Q: What surface of the target does the binder cover?

A: The target is a DUF1798 family protein from Bacillaceae, possibly one domain of it. The binder covers helices and neighbouring loops, where aromatic side chains lie among charged ones. All structures and outcomes here are computed predictions, not measurements.

Q: The target sequence is: MNEYKEELLSLTNKMLQYNEEAFKRLEENKEEEPSDTFFYQQIKPYVDVFDEQVHRWSVVCERWIKDTQPKYIHKQQIETAADNLQQVVLQSFYVSSRNVRIKKMIHANKYTLTSILESFQ

The starting minibinder, our first working design, is: PTEEEQEEKDDIVEEFVQRLQKVVEEVAKEYGLKPPNVKDVKKFIRFKVGVMFRDMPESSTPEDVRKMLKGAEEPLLKLILELVKKLAAQQ

In silico complex, binder last:
Amino acid sequence: MNEYKEELLSLTNKMLQYNEEAFKRLEENKEEEPSDTFFYQQIKPYVDVFDEQVHRWSVVCERWIKDTQPKYIHKQQIETAADNLQQVVLQSFYVSSRNVRIKKMIHANKYTLTSILESFQ
Amino acid sequence: PTEEEQEEKDDIVEEFVQRLQKVVEEVAKEYGLKPPNVKDVKKFIRFKVGVMFRDMPESSTPEDVRKMLKGAEEPLLKLILELVKKLAAQQ
Repeated sequence: MNEYKEELLSLTNKMLQYNEEAFKRLEENKEEEPSDTFFYQQIKPYVDVFDEQVHRWSVVCERWIKDTQPKYIHKQQIETAADNLQQVVLQSFYVSSRNVRIKKMIHANKYTLTSILESFQ
Repeated sequence: PTEEEQEEKDDIVEEFVQRLQKVVEEVAKEYGLKPPNVKDVKKFIRFKVGVMFRDMPESSTPEDVRKMLKGAEEPLLKLILELVKKLAAQQ
């Protein structure tokens, strides 16, 4: 029970951190296209680590939902947040704060992630 | 744009990514090259497509997306085939 809860909270906080880093990245100058070299040296290693973390987060969340049946959090919300997180983490490297859709996804992610954290209070 | 319309645009892009990844596998096999990691190829394709279309208006339609991807297919395949040679050499 405590190991289960601790891992879920740790991973959810990591997802929040990735979401916040994506939001911050939107304020960076995007006039130049990122090069293939920058992709392989910076973007891909970062995204690869994130992909492992979001996958583990999804697994732990689905197990938590199956085991505890929380009132207001369902499997579909987790699947949606994981997909949105994958999009924003990548896209924030080349889109700017003018992109309304990415900002909406970041906001929705924060809502879902904080809802999970608040369910333990 | 509606959430349904945006989801359709996302699906079109994902189908394109999957189709190009499959072409990469077939070409690698034809030239006797070890096929590169599927996830890595898809990540690169998504990145290149995303950069190409980053300034596409939100008012664009699913048909606009299809038309742009059709025009981008040949240049992207050329770049991806150069990537395949590079990744195979790293094995």

Do Arg54Gln and Asp55Tyr, in its second helix, improve binding?

A: No, predicted binding is far worse. Arg54 hydrogen-bonds to the target backbone at Lys30, Glu31 and Tyr94, whereas the shorter glutamine reaches only Tyr94. Tyr55 gains a hydrogen bond to target Glu33, apparently too little compensation.

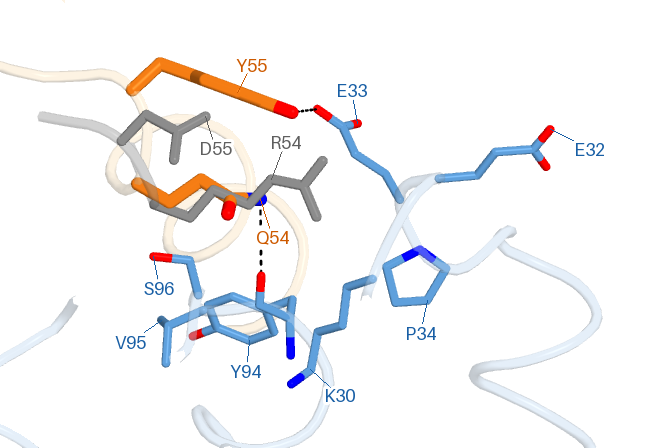
Arg54Gln and Asp55Tyr near target Glu33 and Tyr94, with old side chains gray, new ones orange and target residues blue. Here and below, any dashes link polar atoms that lie close in one sampled model; the text follows the consensus of the predictions, so the two can differ.

Q: How does the mutant with Asp10Glu and Lys43Tyr fare?

A: It is predicted to fare better and becomes the working design. Lys43 formed salt bridges with target Asp48 and Asp51. Tyrosine hydrogen-bonds to Asp51 and lays its ring against target Phe39, Val47 and Leu90. The pose shifts, and in the first helix, position 10 trades a salt bridge with target Arg101 for backbone hydrogen bonds at Val100 and Arg101. Either replacement could be responsible.

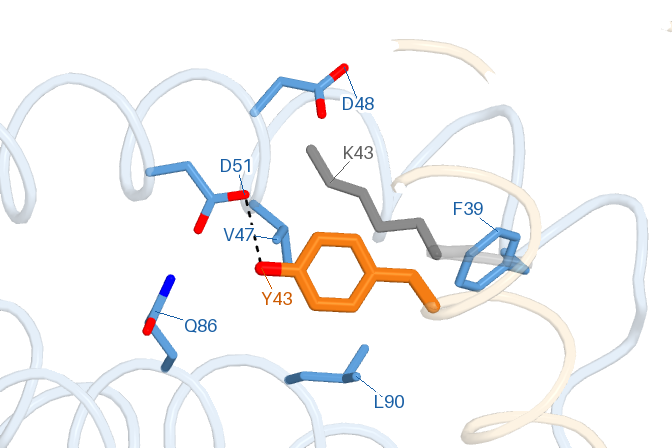
Lys43Tyr among target Phe39, Val47, Asp51 and Leu90.

Q: How do Glu10Asp and Glu58Asp compare with that design?

A: They probably match it, and neither is kept. Asp10 touches less of the target but preserves both backbone hydrogen bonds, while Asp58, in a binder loop, still pairs with target Arg98. This hints that Tyr43 supplied the earlier gain.

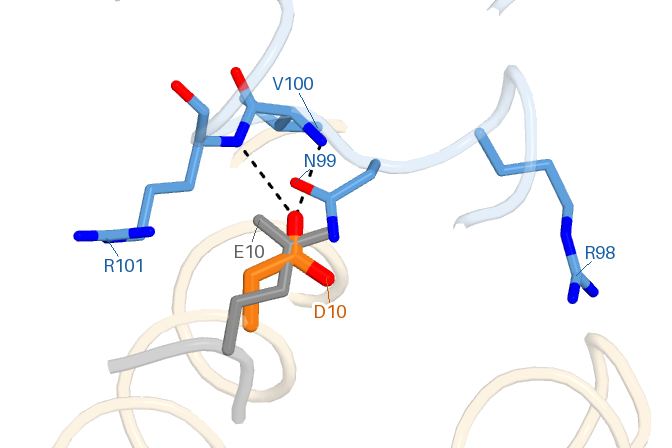
Glu10Asp beside target Asn99, Val100 and Arg101.

Q: Does Gln6Phe disrupt association?

A: Yes, severely, in the prediction. Gln6 rests on target Val100, but phenylalanine lies against Arg101, and the binder's Glu3 and Glu7 also leave Val100. The bulky ring seems to displace the first helix.

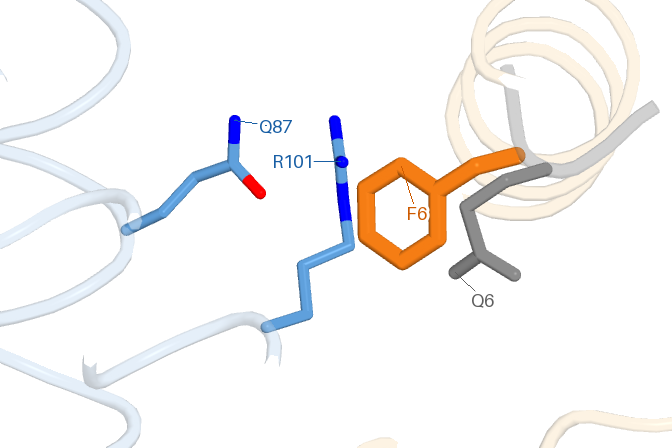
Gln6Phe near target Gln87 and Arg101, with the old binder overlaid on the new pose.

Q: Does Glu10Pro make the binder hold better?

A: No, modelled binding drops. Proline touches only target Arg101, the backbone hydrogen bonds disappear, and the first helix leaves Val100. Proline has no side-chain acceptor and may also distort the helix.

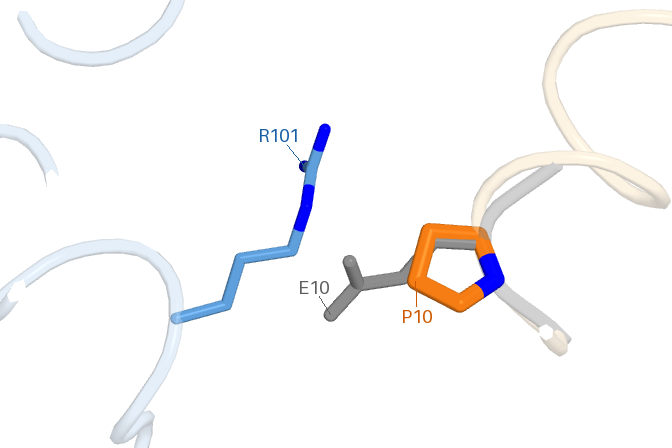
Glu10Pro beside target Arg101, with the old binder overlaid on the new pose.

Q: How do Glu7Asp and Glu14Lys fare together?

A: Worse, by prediction. Glu7 touched target Val100 and paired with Lys104, but Asp7 pairs with Arg101 instead. Lys14 loses the salt bridge that Glu14 made to Arg101. Shortening one acid and reversing the other's charge could both unsettle this helix.

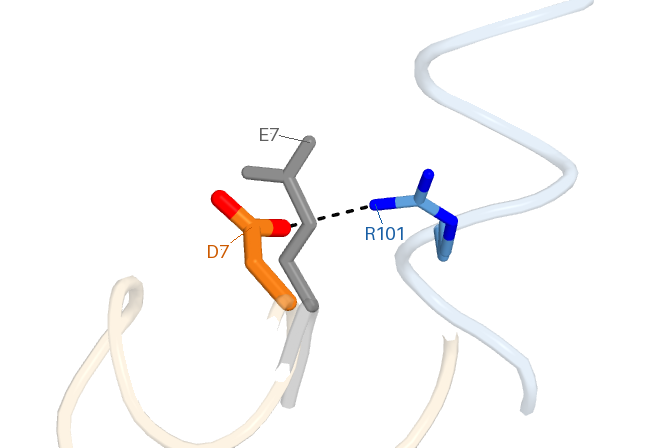
Glu7Asp near target Arg101, with the old binder overlaid on the new pose.

Q: How does Ala28Gly measure up?

A: It probably outperforms the working design, and takes its place. Neither residue at this first-helix position makes steady contact with the target. The binder's Lys48 gains packing against target Asp36 while packing elsewhere is lost, so the contacts offer no clear explanation.

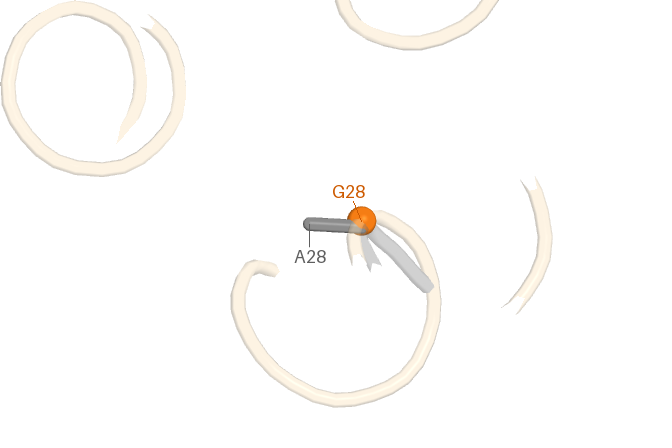
Ala28Gly, with no target residue close enough to draw.

Q: Do Asp11Asn and Phe47Asn disrupt association?

A: Yes, predicted association is much poorer, and the binder finds no reliable placement. Asp11 paired with target Arg101, and Phe47 nestled among target Pro34, Ser35, Phe39, Ile43 and Tyr94. Small, polar asparagine seems ill suited to that largely hydrophobic patch, though the lost charge may matter too.

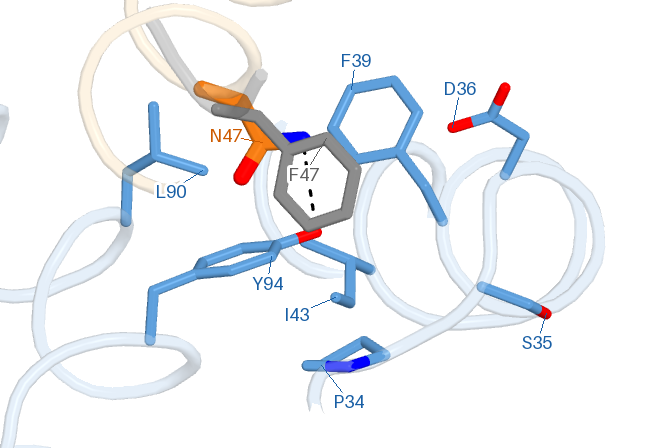
Phe47Asn with target Pro34, Phe39, Ile43 and Tyr94.

Q: Does Glu58Asp alone improve binding?

A: No, predicted binding stays about the same, so Glu58 remains. Either acid forms a salt bridge with target Arg98, suggesting that this loop position tolerates both lengths.

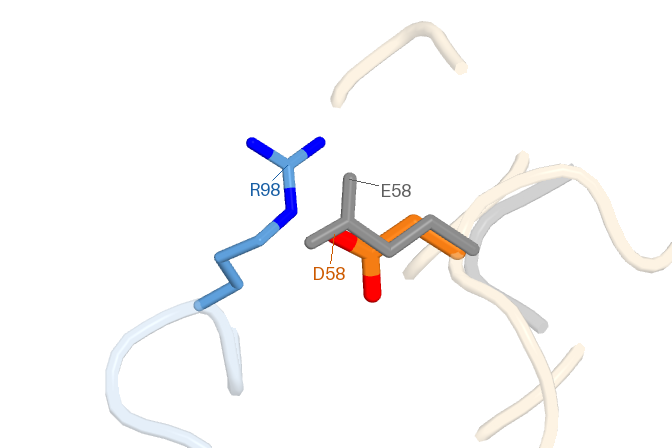
Glu58Asp beside target Arg98.

Q: How does the mutant with Gln6Glu and Asp55Lys fare?

A: About equally in the model, and it is set aside. Glu6, similar in size to glutamine, stays on target Val100 and adds a salt bridge to Arg98. Lys55 touches target Glu33, removing a like-charge pairing. The binder's Tyr43 loses contact with target Phe39, perhaps offsetting these gains.

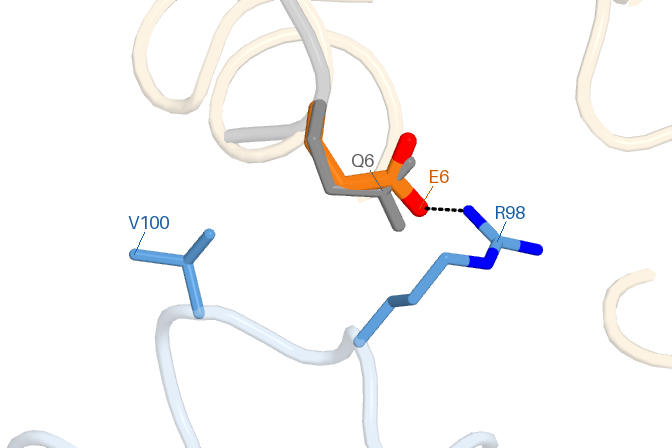
Gln6Glu near target Arg98 and Val100.

Q: What about Asp55Lys combined with Glu58Asp?

A: It probably matches the working design, which stays. Lys55 again replaces an acid close to target Glu33, and Asp58 keeps the bridge to Arg98. Since Glu58Asp alone changes little, relieving that repulsion apparently brings no net benefit.

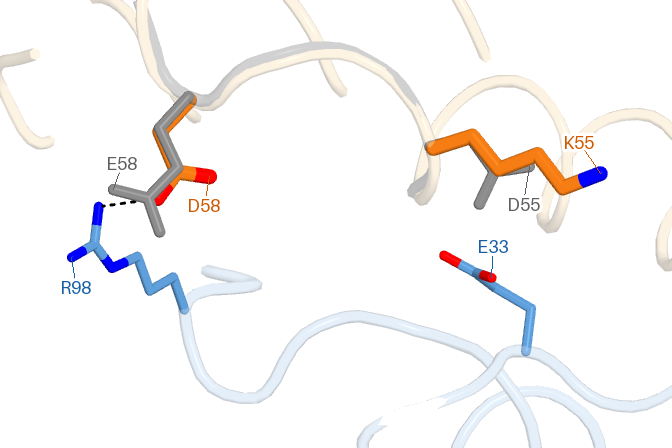
Asp55Lys and Glu58Asp with target Glu33 and Arg98.

Q: Does Glu10Asn disrupt association?

A: Yes, association is predicted to weaken. Asparagine only grazes target Asn99 and Arg101, and the backbone hydrogen bonds are gone. Similarly sized aspartate kept them, so the negative charge is probably what counts.

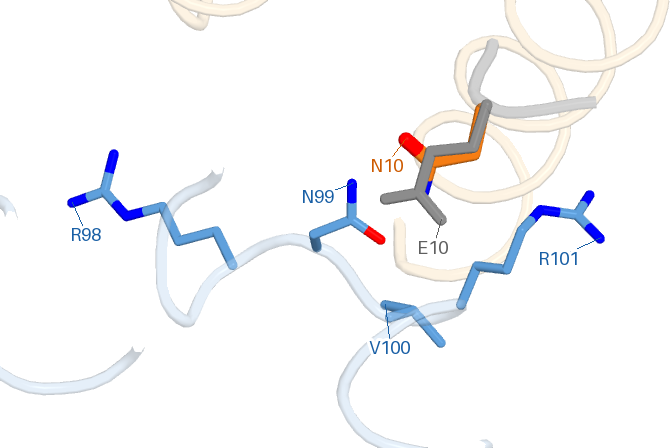
Glu10Asn beside target Asn99, Val100 and Arg101.

Q: Does Glu3Met strengthen binding?

A: No, computed binding is about unchanged, and Glu3 stays. Both side chains rest on target Val100, so this contact near the binder's tip seems not to need a charge.

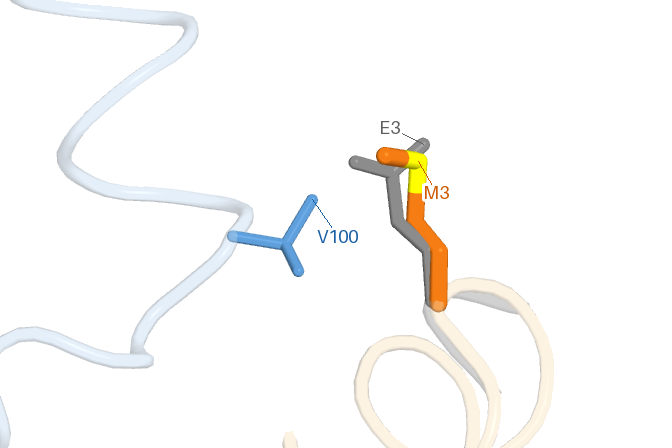
Glu3Met beside target Val100.

Q: How does Glu10Lys fare?

A: Far worse, according to the prediction. The backbone hydrogen bonds are lost, a positive charge now sits beside target Arg101, and the binder's Glu3, Gln6 and Glu7 all leave Val100. Repulsion plausibly makes this costlier than a neutral replacement.

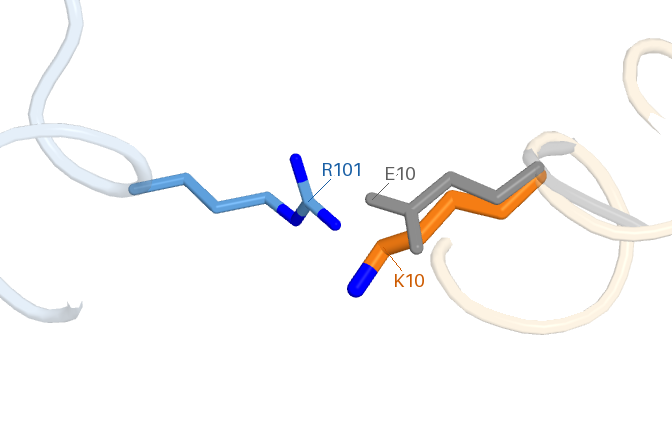
Glu10Lys beside target Arg101, with the old binder overlaid on the new pose.

Q: How do Phe44Trp and Phe47Leu compare with the working design?

A: They probably underperform it by a wide margin. Phe44 lay against target Asp36, Phe39 and Tyr40. Tryptophan hydrogen-bonds to Asp36 but loses Tyr40. Leu47 keeps target Phe39 and Tyr94 but loses Pro34, Ser35 and Ile43. Shape seems to matter beyond hydrophobicity, though the two effects cannot be separated.

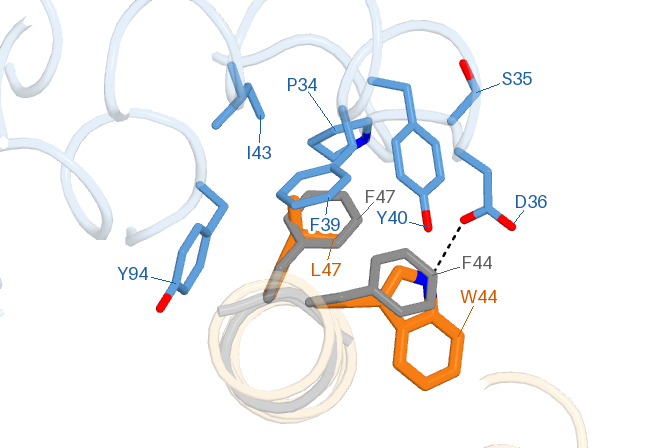
Phe44Trp and Phe47Leu among target Pro34, Asp36, Phe39, Tyr40 and Tyr94.

Q: Do Glu10Trp and Phe44Met disrupt association?

A: Yes, modelled association suffers. Trp10 still touches target Asn99, Val100 and Arg101, but without the backbone hydrogen bonds. Met44 keeps all of phenylalanine's partners, so the lost acid is the likelier cause.

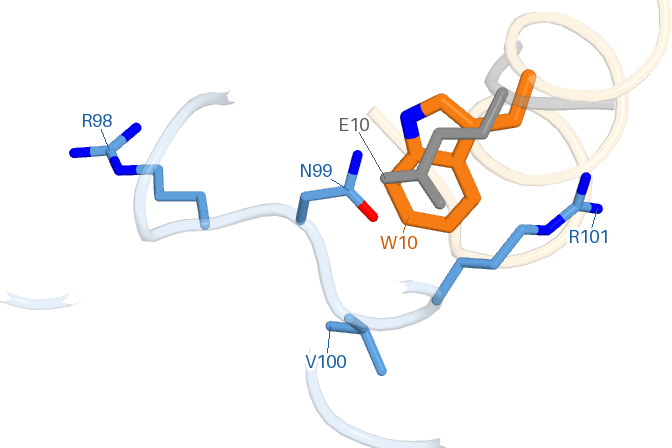
Glu10Trp beside target Asn99, Val100 and Arg101.

Q: Which design comes out best overall?

A: The one carrying Asp10Glu, Ala28Gly and Lys43Tyr, predicted to bind far better than the start, with a confidently modelled interface.

Its sequence is: PTEEEQEEKEDIVEEFVQRLQKVVEEVGKEYGLKPPNVKDVKYFIRFKVGVMFRDMPESSTPEDVRKMLKGAEEPLLKLILELVKKLAAQQ

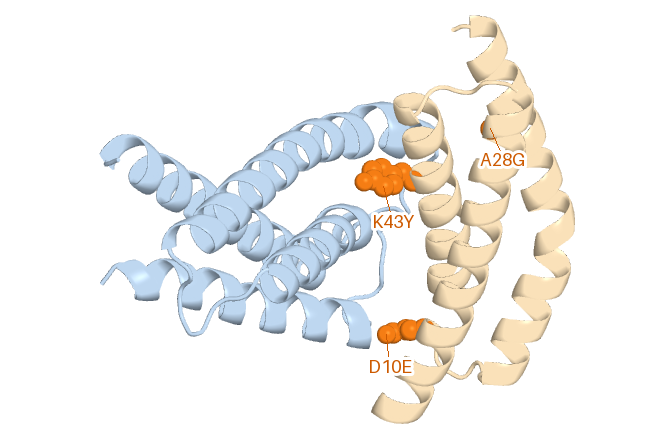
The final complex, with the target pale blue, the binder pale orange and side chains that differ from the start as orange spheres.

Q: What does this target want from a binder?

A: The predictions favor an aromatic cluster on the binder's second helix, around target Phe39. Tyr43 combines packing with a hydrogen bond to target Asp51, Phe44 reaches target Tyr40, and Phe47 fills the patch between target Pro34 and Tyr94. Around the cluster, the binder's Lys39 pairs with target Asp48 and Asp51, Lys48 with target Asp36, and Glu58 with target Arg98, while Arg54 bonds to the target backbone.

On the first helix, they favor an acid at position 10, glutamate or aspartate, to accept hydrogen bonds from the backbone of target Val100 and Arg101. Neighbouring acids meet target Arg101 and Lys104, and glutamine or glutamate suits position 6. Glycine is favored at 28 for unclear reasons, and positions 3, 55 and 58 allow some variation.

They argue against a neutral or, especially, a positive residue at 10, and against a bulky ring at 6. Shrinking Phe47 or Arg54 and replacing Glu7, Asp11 or Glu14 also look risky, although those changes appear only in paired replacements.